# Antibody Fv design against a bacterial helix-turn-helix transcriptional regulator

The target was a bacterial helix-turn-helix transcriptional regulator: MPDLSGPFSATCPTRVLLDQLADKWSVLILLALGGGPVRFNALRRRIEGISQKMLGHTLRRLEENGLVSRHVYPTVPVTVEYAATPLGTSLVPIVDALRHWAIAHIAEVGAARARFAVRD

The starting antibody Fv, numbered sequentially along each chain: VH: EVQLVQSGAEVKKPGESLKISCKGSGYTFTSYRLGWVRQMPGKGLEWMGDIHPRNDWIYYSEKFKVQVTISADKSISTAYLQWSSLKASDTAMYYCARLDWFSDDDSHYWGQGTLVTVSS VL: DIVMTQTPLSLSVTPGQPASISCRSSQSLDEFGFKGGLHWYLQKPGQSPQLLIYEVSLRAEGVPDRFSGSGSGTDFTLKISRVEAEDVGVYYCMQDVQYPYTFGQGTKVEIK

Predicted starting complex, target first:
Amino acid sequence: MPDLSGPFSATCPTRVLLDQLADKWSVLILLALGGGPVRFNALRRRIEGISQKMLGHTLRRLEENGLVSRHVYPTVPVTVEYAATPLGTSLVPIVDALRHWAIAHIAEVGAARARFAVRD
Amino acid sequence: EVQLVQSGAEVKKPGESLKISCKGSGYTFTSYRLGWVRQMPGKGLEWMGDIHPRNDWIYYSEKFKVQVTISADKSISTAYLQWSSLKASDTAMYYCARLDWFSDDDSHYWGQGTLVTVSS
Amino acid sequence: DIVMTQTPLSLSVTPGQPASISCRSSQSLDEFGFKGGLHWYLQKPGQSPQLLIYEVSLRAEGVPDRFSGSGSGTDFTLKISRVEAEDVGVYYCMQDVQYPYTFGQGTKVEIK
């Protein structure tokens, strides 16, 4: 059997999580759910640029990976809430650190992008 | 009509316990978060924390985390703010509020306020 | 914590004149792909706060169109195109981008 470990193996099971976290919408949704249960349209209003289709797709993927749970309550009208699972909640601090790094360094990244664009 | 009706004014001595209430009506109580806001005499507004009554998901501002307890009794659509040992510095107006970030509703509602006076 | 700073803290206005209130946050409220986490409340004398503007620029139900909100990043503004006697009170900005939610210190608006 291959002795490759971690994310450098094409068959590594942890690549499911890397693929999920490489998606910006997954990151934004996990951060928004870090404060507790949120309804679909509240997420859509707060996350700039996300479509209803993309939000629904991303929530489904997060649910499939056990990071988010969908809760349906028999109210009138029916209430649907999304919450981070215990596993998803344990991931929120990691994603939050990524956010802070991004905010702290985006100006430097912007400068690099500008230099690259002039090169052509 | 959505209403948040708070319990009446309280006059207390330091060291006494107190539990004030906020009863929600005209909506599904368990479907919305309720928060507590302090306003000290002649001062501005301070967010204390909030609760989602469906599952008792509670947030406390760090300033208030060890000073008060937030709770709810969903069978009577009522949220509570509680002190185990009041201090004179707890003299303030306390509001409950239903805010929209986590729900599909874009309306915000405030209770009438409960004046708590703590003096020796 | 995100610190919200309002200026001015007090404003005395002749009826019919415009008023403008600034709210500055200690960090951007719309960074990293989020939006709409800035709100304005009015607390009239002896009353509970009431929502005026939500999500930066949207007027709450029943709020006259002389009230407007604008801004992005760290800088937000509430404008009253013509101040009326009923507009007297203390105006607060508030962020709900991250816990703990925080208010500005308030701007007292009075009629001259």

All structures and binding outcomes here were predicted by computation, not measured.

## 1. Heavy-chain Phe102Tyr + light-chain Gly33Thr

Computed binding fell sharply with heavy-chain Phe102Tyr + light-chain Gly33Thr. The phenylalanine had rested against target Val38 and made a backbone-to-backbone hydrogen bond with Arg39, and the glycine had bonded likewise with target Glu48. Added bulk may have disturbed these close backbone approaches, but the mutant could not be placed reliably. The starting Fv remained the working design.

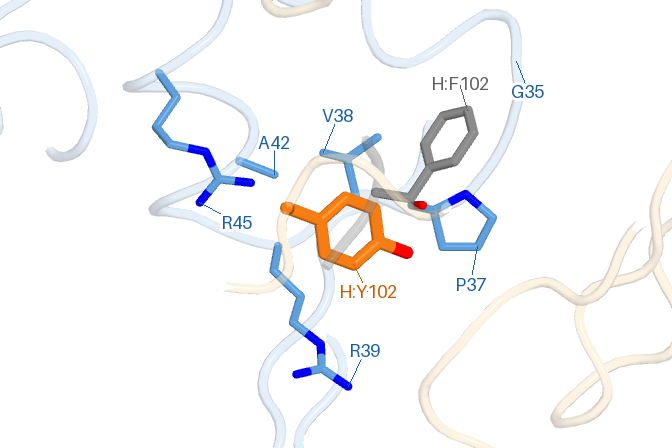
Heavy-chain Phe102Tyr laid onto the earlier pose near target Val38 and Arg39, with the old side chain gray, the new one orange and target residues blue. Dashes in these pictures mark polar contacts in a single prediction; only those that persist from model to model count as bonds in the text.

## 2. Heavy-chain Arg54Tyr + Trp57Gln

Heavy-chain Arg54Tyr + Trp57Gln made the Fv far less likely to bind, by the model. In CDR-H2, the arginine had formed a salt bridge with target Glu81 and leaned on Tyr73, while the tryptophan had covered target Gly35 through Pro37. Tyrosine cannot replace a salt bridge, which may have mattered, though no dependable pose emerged to show it.

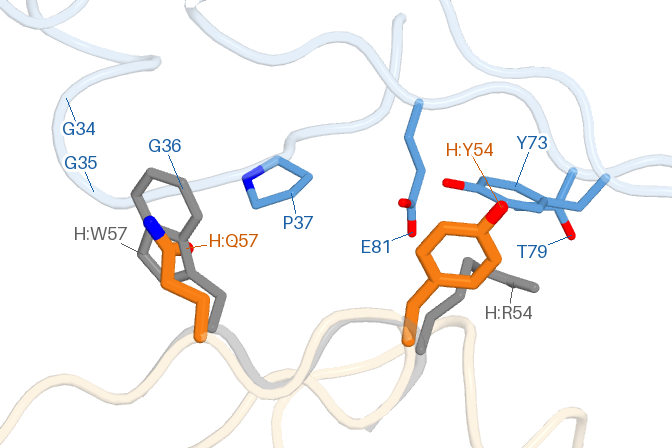
Heavy-chain Arg54Tyr + Trp57Gln laid onto the earlier pose, near target Gly35, Pro37, Tyr73 and Glu81.

## 3. Heavy-chain Trp57Val + light-chain Phe32Trp

With heavy-chain Trp57Val + light-chain Phe32Trp, computed binding went far down. The phenylalanine had nestled among target Val27, Leu28, Leu31, Arg99 and Ala102, a largely nonpolar patch between helices. Tryptophan may have been too large there, but the mutant's placement was uncertain and the heavy chain had also lost its ring over target Gly35 through Pro37.

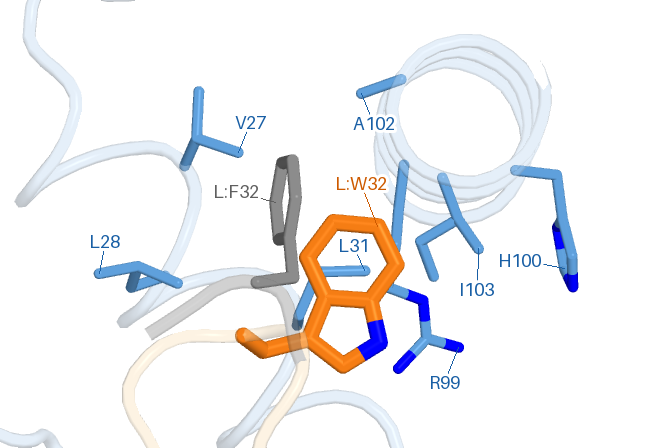
Light-chain Phe32Trp laid onto the earlier pose, among target Val27, Leu28, Leu31, Arg99 and Ala102.

## 4. Light-chain Val97Leu + Tyr99Arg

Computed binding went up with light-chain Val97Leu + Tyr99Arg, and this mutant became the working design. The leucine, like the valine, only grazed target Arg46, and the arginine brushed target Gly35 where the tyrosine had packed. Heavy-chain His52 left target Glu81, and heavy-chain Trp57 lost its hydrogen bond to the target Gly35 backbone. These contacts did not explain the gain.

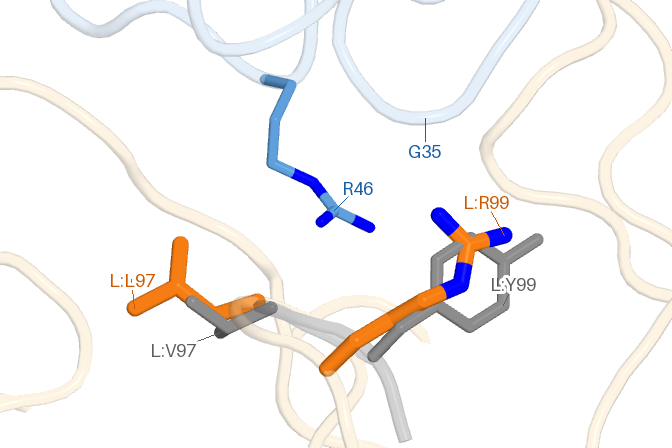
Light-chain Val97Leu + Tyr99Arg beside target Gly35 and Arg46.

## 5. Heavy-chain Trp101Ile + light-chain Asp96Trp

Heavy-chain Trp101Ile + light-chain Asp96Trp sent computed binding steeply down. Both original residues had held target Arg46, the tryptophan by packing and the aspartate by a salt bridge and a backbone hydrogen bond. The isoleucine found no lasting partner, and the new tryptophan merely lay against that arginine. Light-chain Glu55 also lost its salt bridge to target Arg45, so poorer charge pairing was a plausible cause.

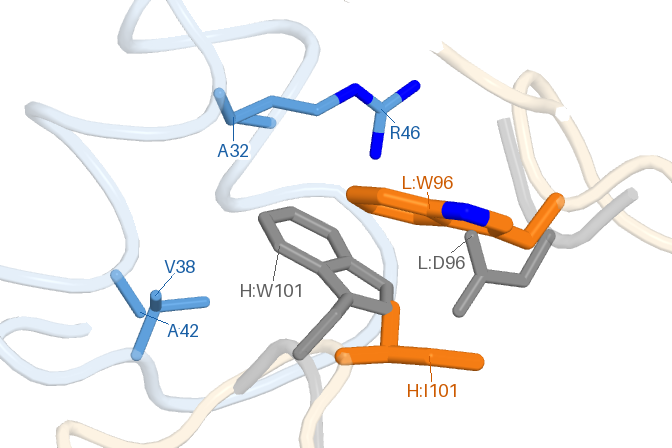
Heavy-chain Trp101Ile + light-chain Asp96Trp near target Ala32, Val38, Ala42 and Arg46.

## 6. Heavy-chain Ser103Gly

The heavy-chain Ser103Gly mutant was less likely to bind, by the model. Glycine kept the hydrogen bond from its backbone to target Arg45 but gave up the serine's packing against target Arg39. In this pose, that small side-chain contact appeared to be useful.

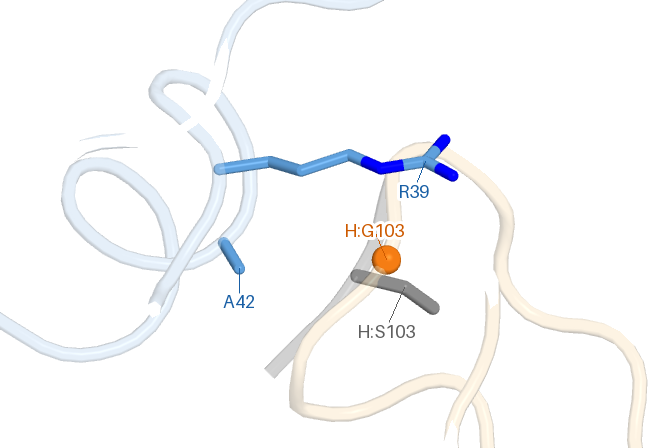
Heavy-chain Ser103Gly beside target Arg39 and Ala42.

## 7. Heavy-chain Trp57Asn

Heavy-chain Trp57Asn left computed binding about level and was not kept. The tryptophan had lain over target Gly36 and Pro37, whereas the asparagine only skimmed Gly35 and Gly36. Heavy-chain Arg33 lost its hydrogen bond to target Gly35, but heavy-chain Tyr32, Trp101 and Phe102 picked up target Arg39, Ala42 and Gly35, respectively, which may have compensated.

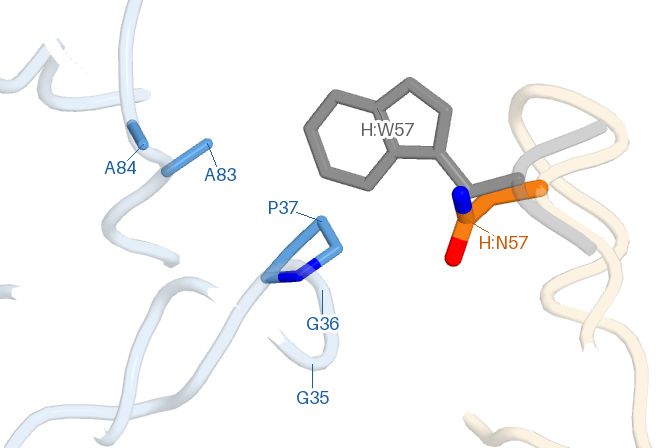
Heavy-chain Trp57Asn near target Gly35, Gly36 and Pro37.

## 8. Heavy-chain Ser31Asp + light-chain Gly33Tyr

A large drop in computed binding followed heavy-chain Ser31Asp + light-chain Gly33Tyr. Both original residues had hydrogen bonded through their backbones, the serine to target Arg39 and the glycine to target Glu48. Glycine permits loop shapes that other residues resist, so tyrosine may have distorted CDR-L1. No trustworthy pose was found, and neither change was tested alone.

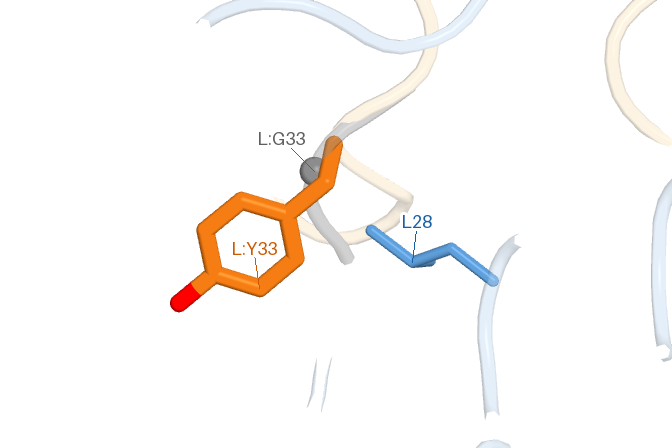
Light-chain Gly33Tyr near target Leu28.

## 9. Heavy-chain Asp106Gln + light-chain Phe34Ser

By the model, the Fv carrying heavy-chain Asp106Gln + light-chain Phe34Ser was much less likely to bind. The aspartate had formed a salt bridge with target Arg45, and the phenylalanine had sat against target Leu28, Leu31, Arg46 and Ile47. The mutant had no well-defined pose, and losing the charge, the hydrophobic ring or both could have been responsible.

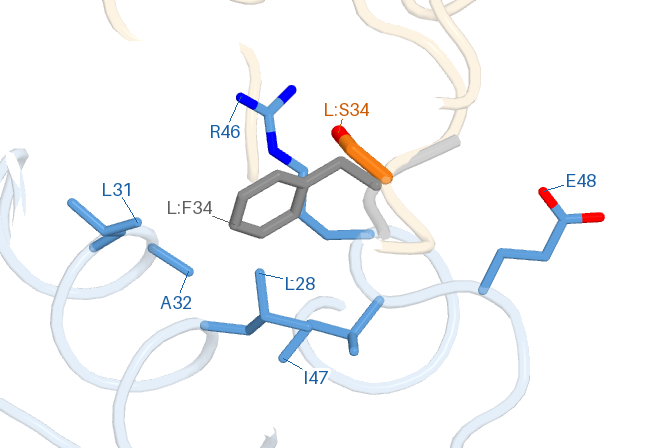
Light-chain Phe34Ser among target Leu28, Leu31, Arg46 and Ile47.

## 10. Heavy-chain Asp100Asn

Heavy-chain Asp100Asn raised computed binding and joined the working design. The aspartate had scarcely reached target Arg45, but the asparagine settled against target Gly36 and hydrogen bonded to the Pro37 backbone. An amide can donate a hydrogen bond to a backbone carbonyl, as a carboxylate cannot, which probably suited this loop.

The pose also shifted. Heavy-chain Tyr32 moved onto target Gly36 and Pro37, and heavy-chain Arg33 onto target Gly34, while heavy-chain Ser31 and His52 released target Arg39 and Pro37. CDR-H2 now lay along the target helix around Thr89.

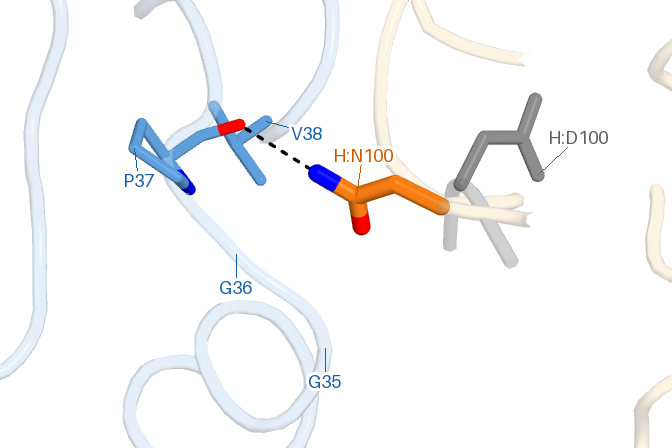
Heavy-chain Asp100Asn near target Gly35 through Val38, with the old binder laid onto the new pose.

## 11. Heavy-chain Phe102Asp

Computed binding went far down with heavy-chain Phe102Asp. The ring had packed against target Ala32 and Arg46, whereas the aspartate met target Val38 in an altered pose. Heavy-chain Tyr32 and Arg33 lost packing on the target's glycine-rich loop. Despite the arginines nearby, this position seemed to need nonpolar bulk more than negative charge.

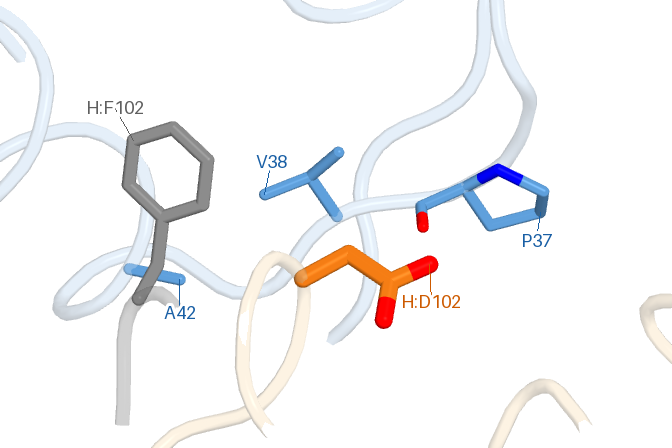
Heavy-chain Phe102Asp near target Pro37, Val38 and Ala42, with the old binder laid onto the new pose.

## 12. Heavy-chain His52Arg + Asn100Asp

Heavy-chain His52Arg + Asn100Asp left the Fv far less likely to bind, by the model. The histidine had touched target Thr89; in a shifted pose, the arginine reached target Pro37 and formed a salt bridge with Glu81. The restored aspartate lost the asparagine's hold on target Gly36 and Pro37. That reversal likely contributed, and the new salt bridge did not rescue the pair.

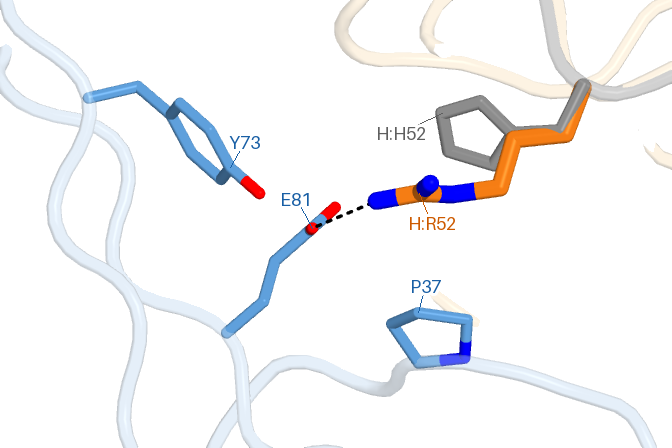
Heavy-chain His52Arg near target Pro37, Tyr73 and Glu81, with the old binder laid onto the new pose.

## 13. Heavy-chain Ser103Ile + light-chain Gly37Ser

With heavy-chain Ser103Ile + light-chain Gly37Ser, computed binding went down. The heavy-chain serine had lightly touched target Pro37, Val38 and Ala42, and the isoleucine held no stable contact. The new light-chain serine hydrogen bonded to target Arg46, which the glycine had only grazed. Packing was also gained elsewhere, so the contacts gave no clear reason for the decline.

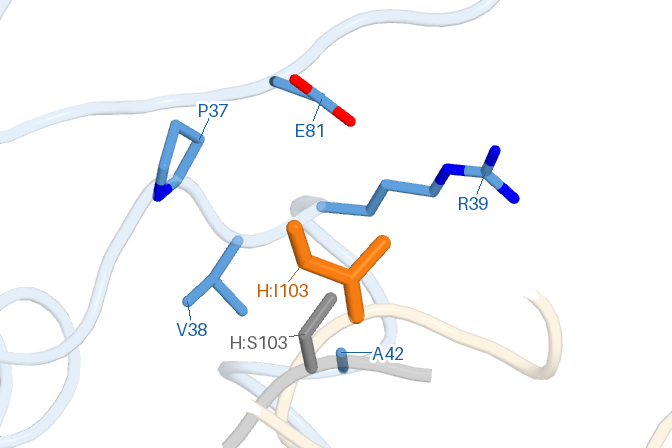
Heavy-chain Ser103Ile near target Pro37, Val38, Arg39 and Ala42.

## 14. Heavy-chain Ser103Gly

Made in the newer working design, heavy-chain Ser103Gly left computed binding essentially unchanged and was not adopted. The serine had only glancing contacts here, as did the glycine with target Val38 and Arg45. Unlike in mutant 6, there was no packing on target Arg39 to lose, which probably explained why the same change was now tolerated.

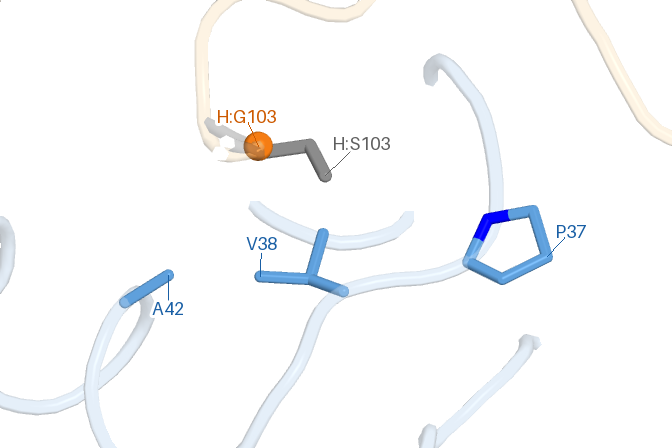
Heavy-chain Ser103Gly near target Pro37, Val38 and Ala42.

## 15. Heavy-chain Tyr32Leu + Trp57Val

Heavy-chain Tyr32Leu + Trp57Val lowered computed binding greatly. Leucine retained the tyrosine's packing on target Gly36 and Pro37, but valine lost the tryptophan's contacts with target Val92, Pro93 and Asp96. Hydrogen bonds from heavy-chain Arg33 and Asn55 to the target backbone also disappeared. The tryptophan, dispensable in mutant 7, may have mattered more against this helix, though the pair did not isolate it.

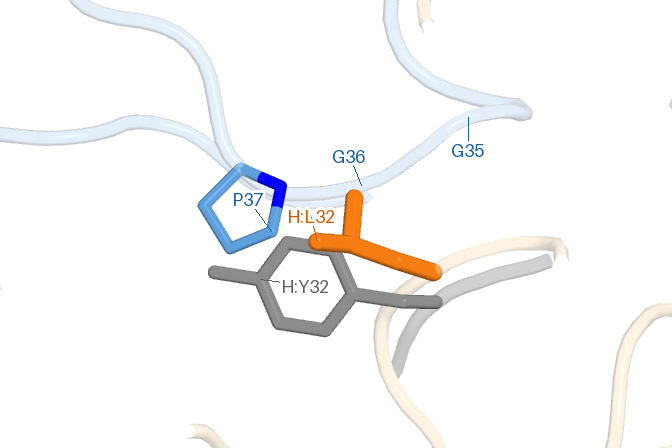
Heavy-chain Tyr32Leu beside target Gly35, Gly36 and Pro37.

## 16. Heavy-chain Tyr32Ala

The heavy-chain Tyr32Ala mutant was much less likely to bind, by the model. Alanine did not reach target Gly36 and Pro37 as the tyrosine had. The Fv shifted, with heavy-chain Arg33 losing contacts to target Gly34 and Gly35, and heavy-chain His52 leaving target Thr89. A broad side chain against this loop probably helped hold the pose.

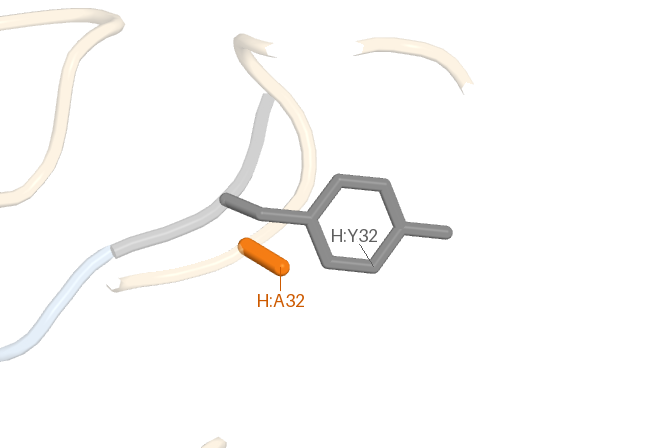
Heavy-chain Tyr32Ala, with the old binder laid onto the new pose and no target residue close enough to draw.

## 17. Heavy-chain Arg54Gln

Computed binding held roughly steady with heavy-chain Arg54Gln, which was not carried forward. Glutamine kept the packing on target Pro86 and Thr89 but lacked the arginine's hydrogen bonds to Thr89 and the Ala84 backbone. Those bonds may have added little, or a new one from heavy-chain Asn100 to the target Gly36 backbone may have offset their loss.

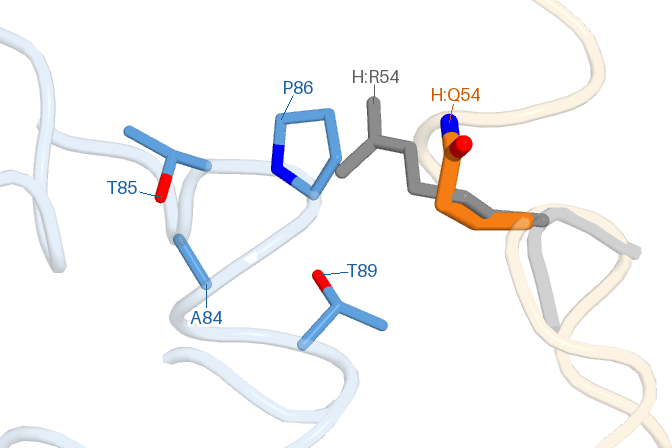
Heavy-chain Arg54Gln near target Ala84, Thr85, Pro86 and Thr89.

## The final design and what the predictions favored

The best design was mutant 10, which carried heavy-chain Asp100Asn and light-chain Val97Leu + Tyr99Arg. Its computed binding was far above that of the starting Fv, and its interface was modelled with confidence.

Its sequence: VH: EVQLVQSGAEVKKPGESLKISCKGSGYTFTSYRLGWVRQMPGKGLEWMGDIHPRNDWIYYSEKFKVQVTISADKSISTAYLQWSSLKASDTAMYYCARLNWFSDDDSHYWGQGTLVTVSS VL: DIVMTQTPLSLSVTPGQPASISCRSSQSLDEFGFKGGLHWYLQKPGQSPQLLIYEVSLRAEGVPDRFSGSGSGTDFTLKISRVEAEDVGVYYCMQDLQRPYTFGQGTKVEIK

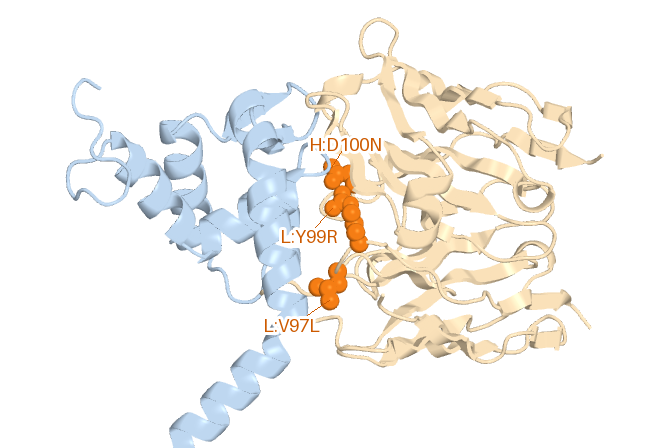
The whole final complex, with the target pale blue, the binder pale orange and side chains that differ from the start as orange spheres.

At the target's Gly34 to Pro37 stretch, the predictions favored a neutral hydrogen bond donor, asparagine, at heavy-chain position 100 and a broad ring at heavy-chain position 32. They also preferred phenylalanine to an acid at heavy-chain position 102, against target Ala32 and Arg46. Single changes supported each of these preferences.

On the light chain, the favored design set Phe32 and Phe34 against the nonpolar patch around target Leu28 and Leu31, and kept light-chain Gly33 backbone-bonded to target Glu48. Acids met the target's arginines: light-chain Asp96 paired with Arg46, light-chain Glu55 with Arg45, and heavy-chain Asp104 and Asp106 with Arg39. The evidence here came only from contacts and paired changes, as it did for heavy-chain Trp57 on the target helix. Light-chain Leu97 and Arg99 were favored together; in the final pose, the leucine packed against target Ile103 and the arginine bridged to target Asp96, despite lying near the like charge of target Arg99.

Heavy-chain position 54 tolerated glutamine, and heavy-chain position 103 tolerated glycine in the final pose. The predictions argued against stripping the rings from heavy-chain Tyr32 or Phe102 and against restoring the acid at heavy-chain position 100. With less certainty, they also disfavored enlarging light-chain Gly33, replacing its flanking phenylalanines or removing the acids that faced the target's arginines.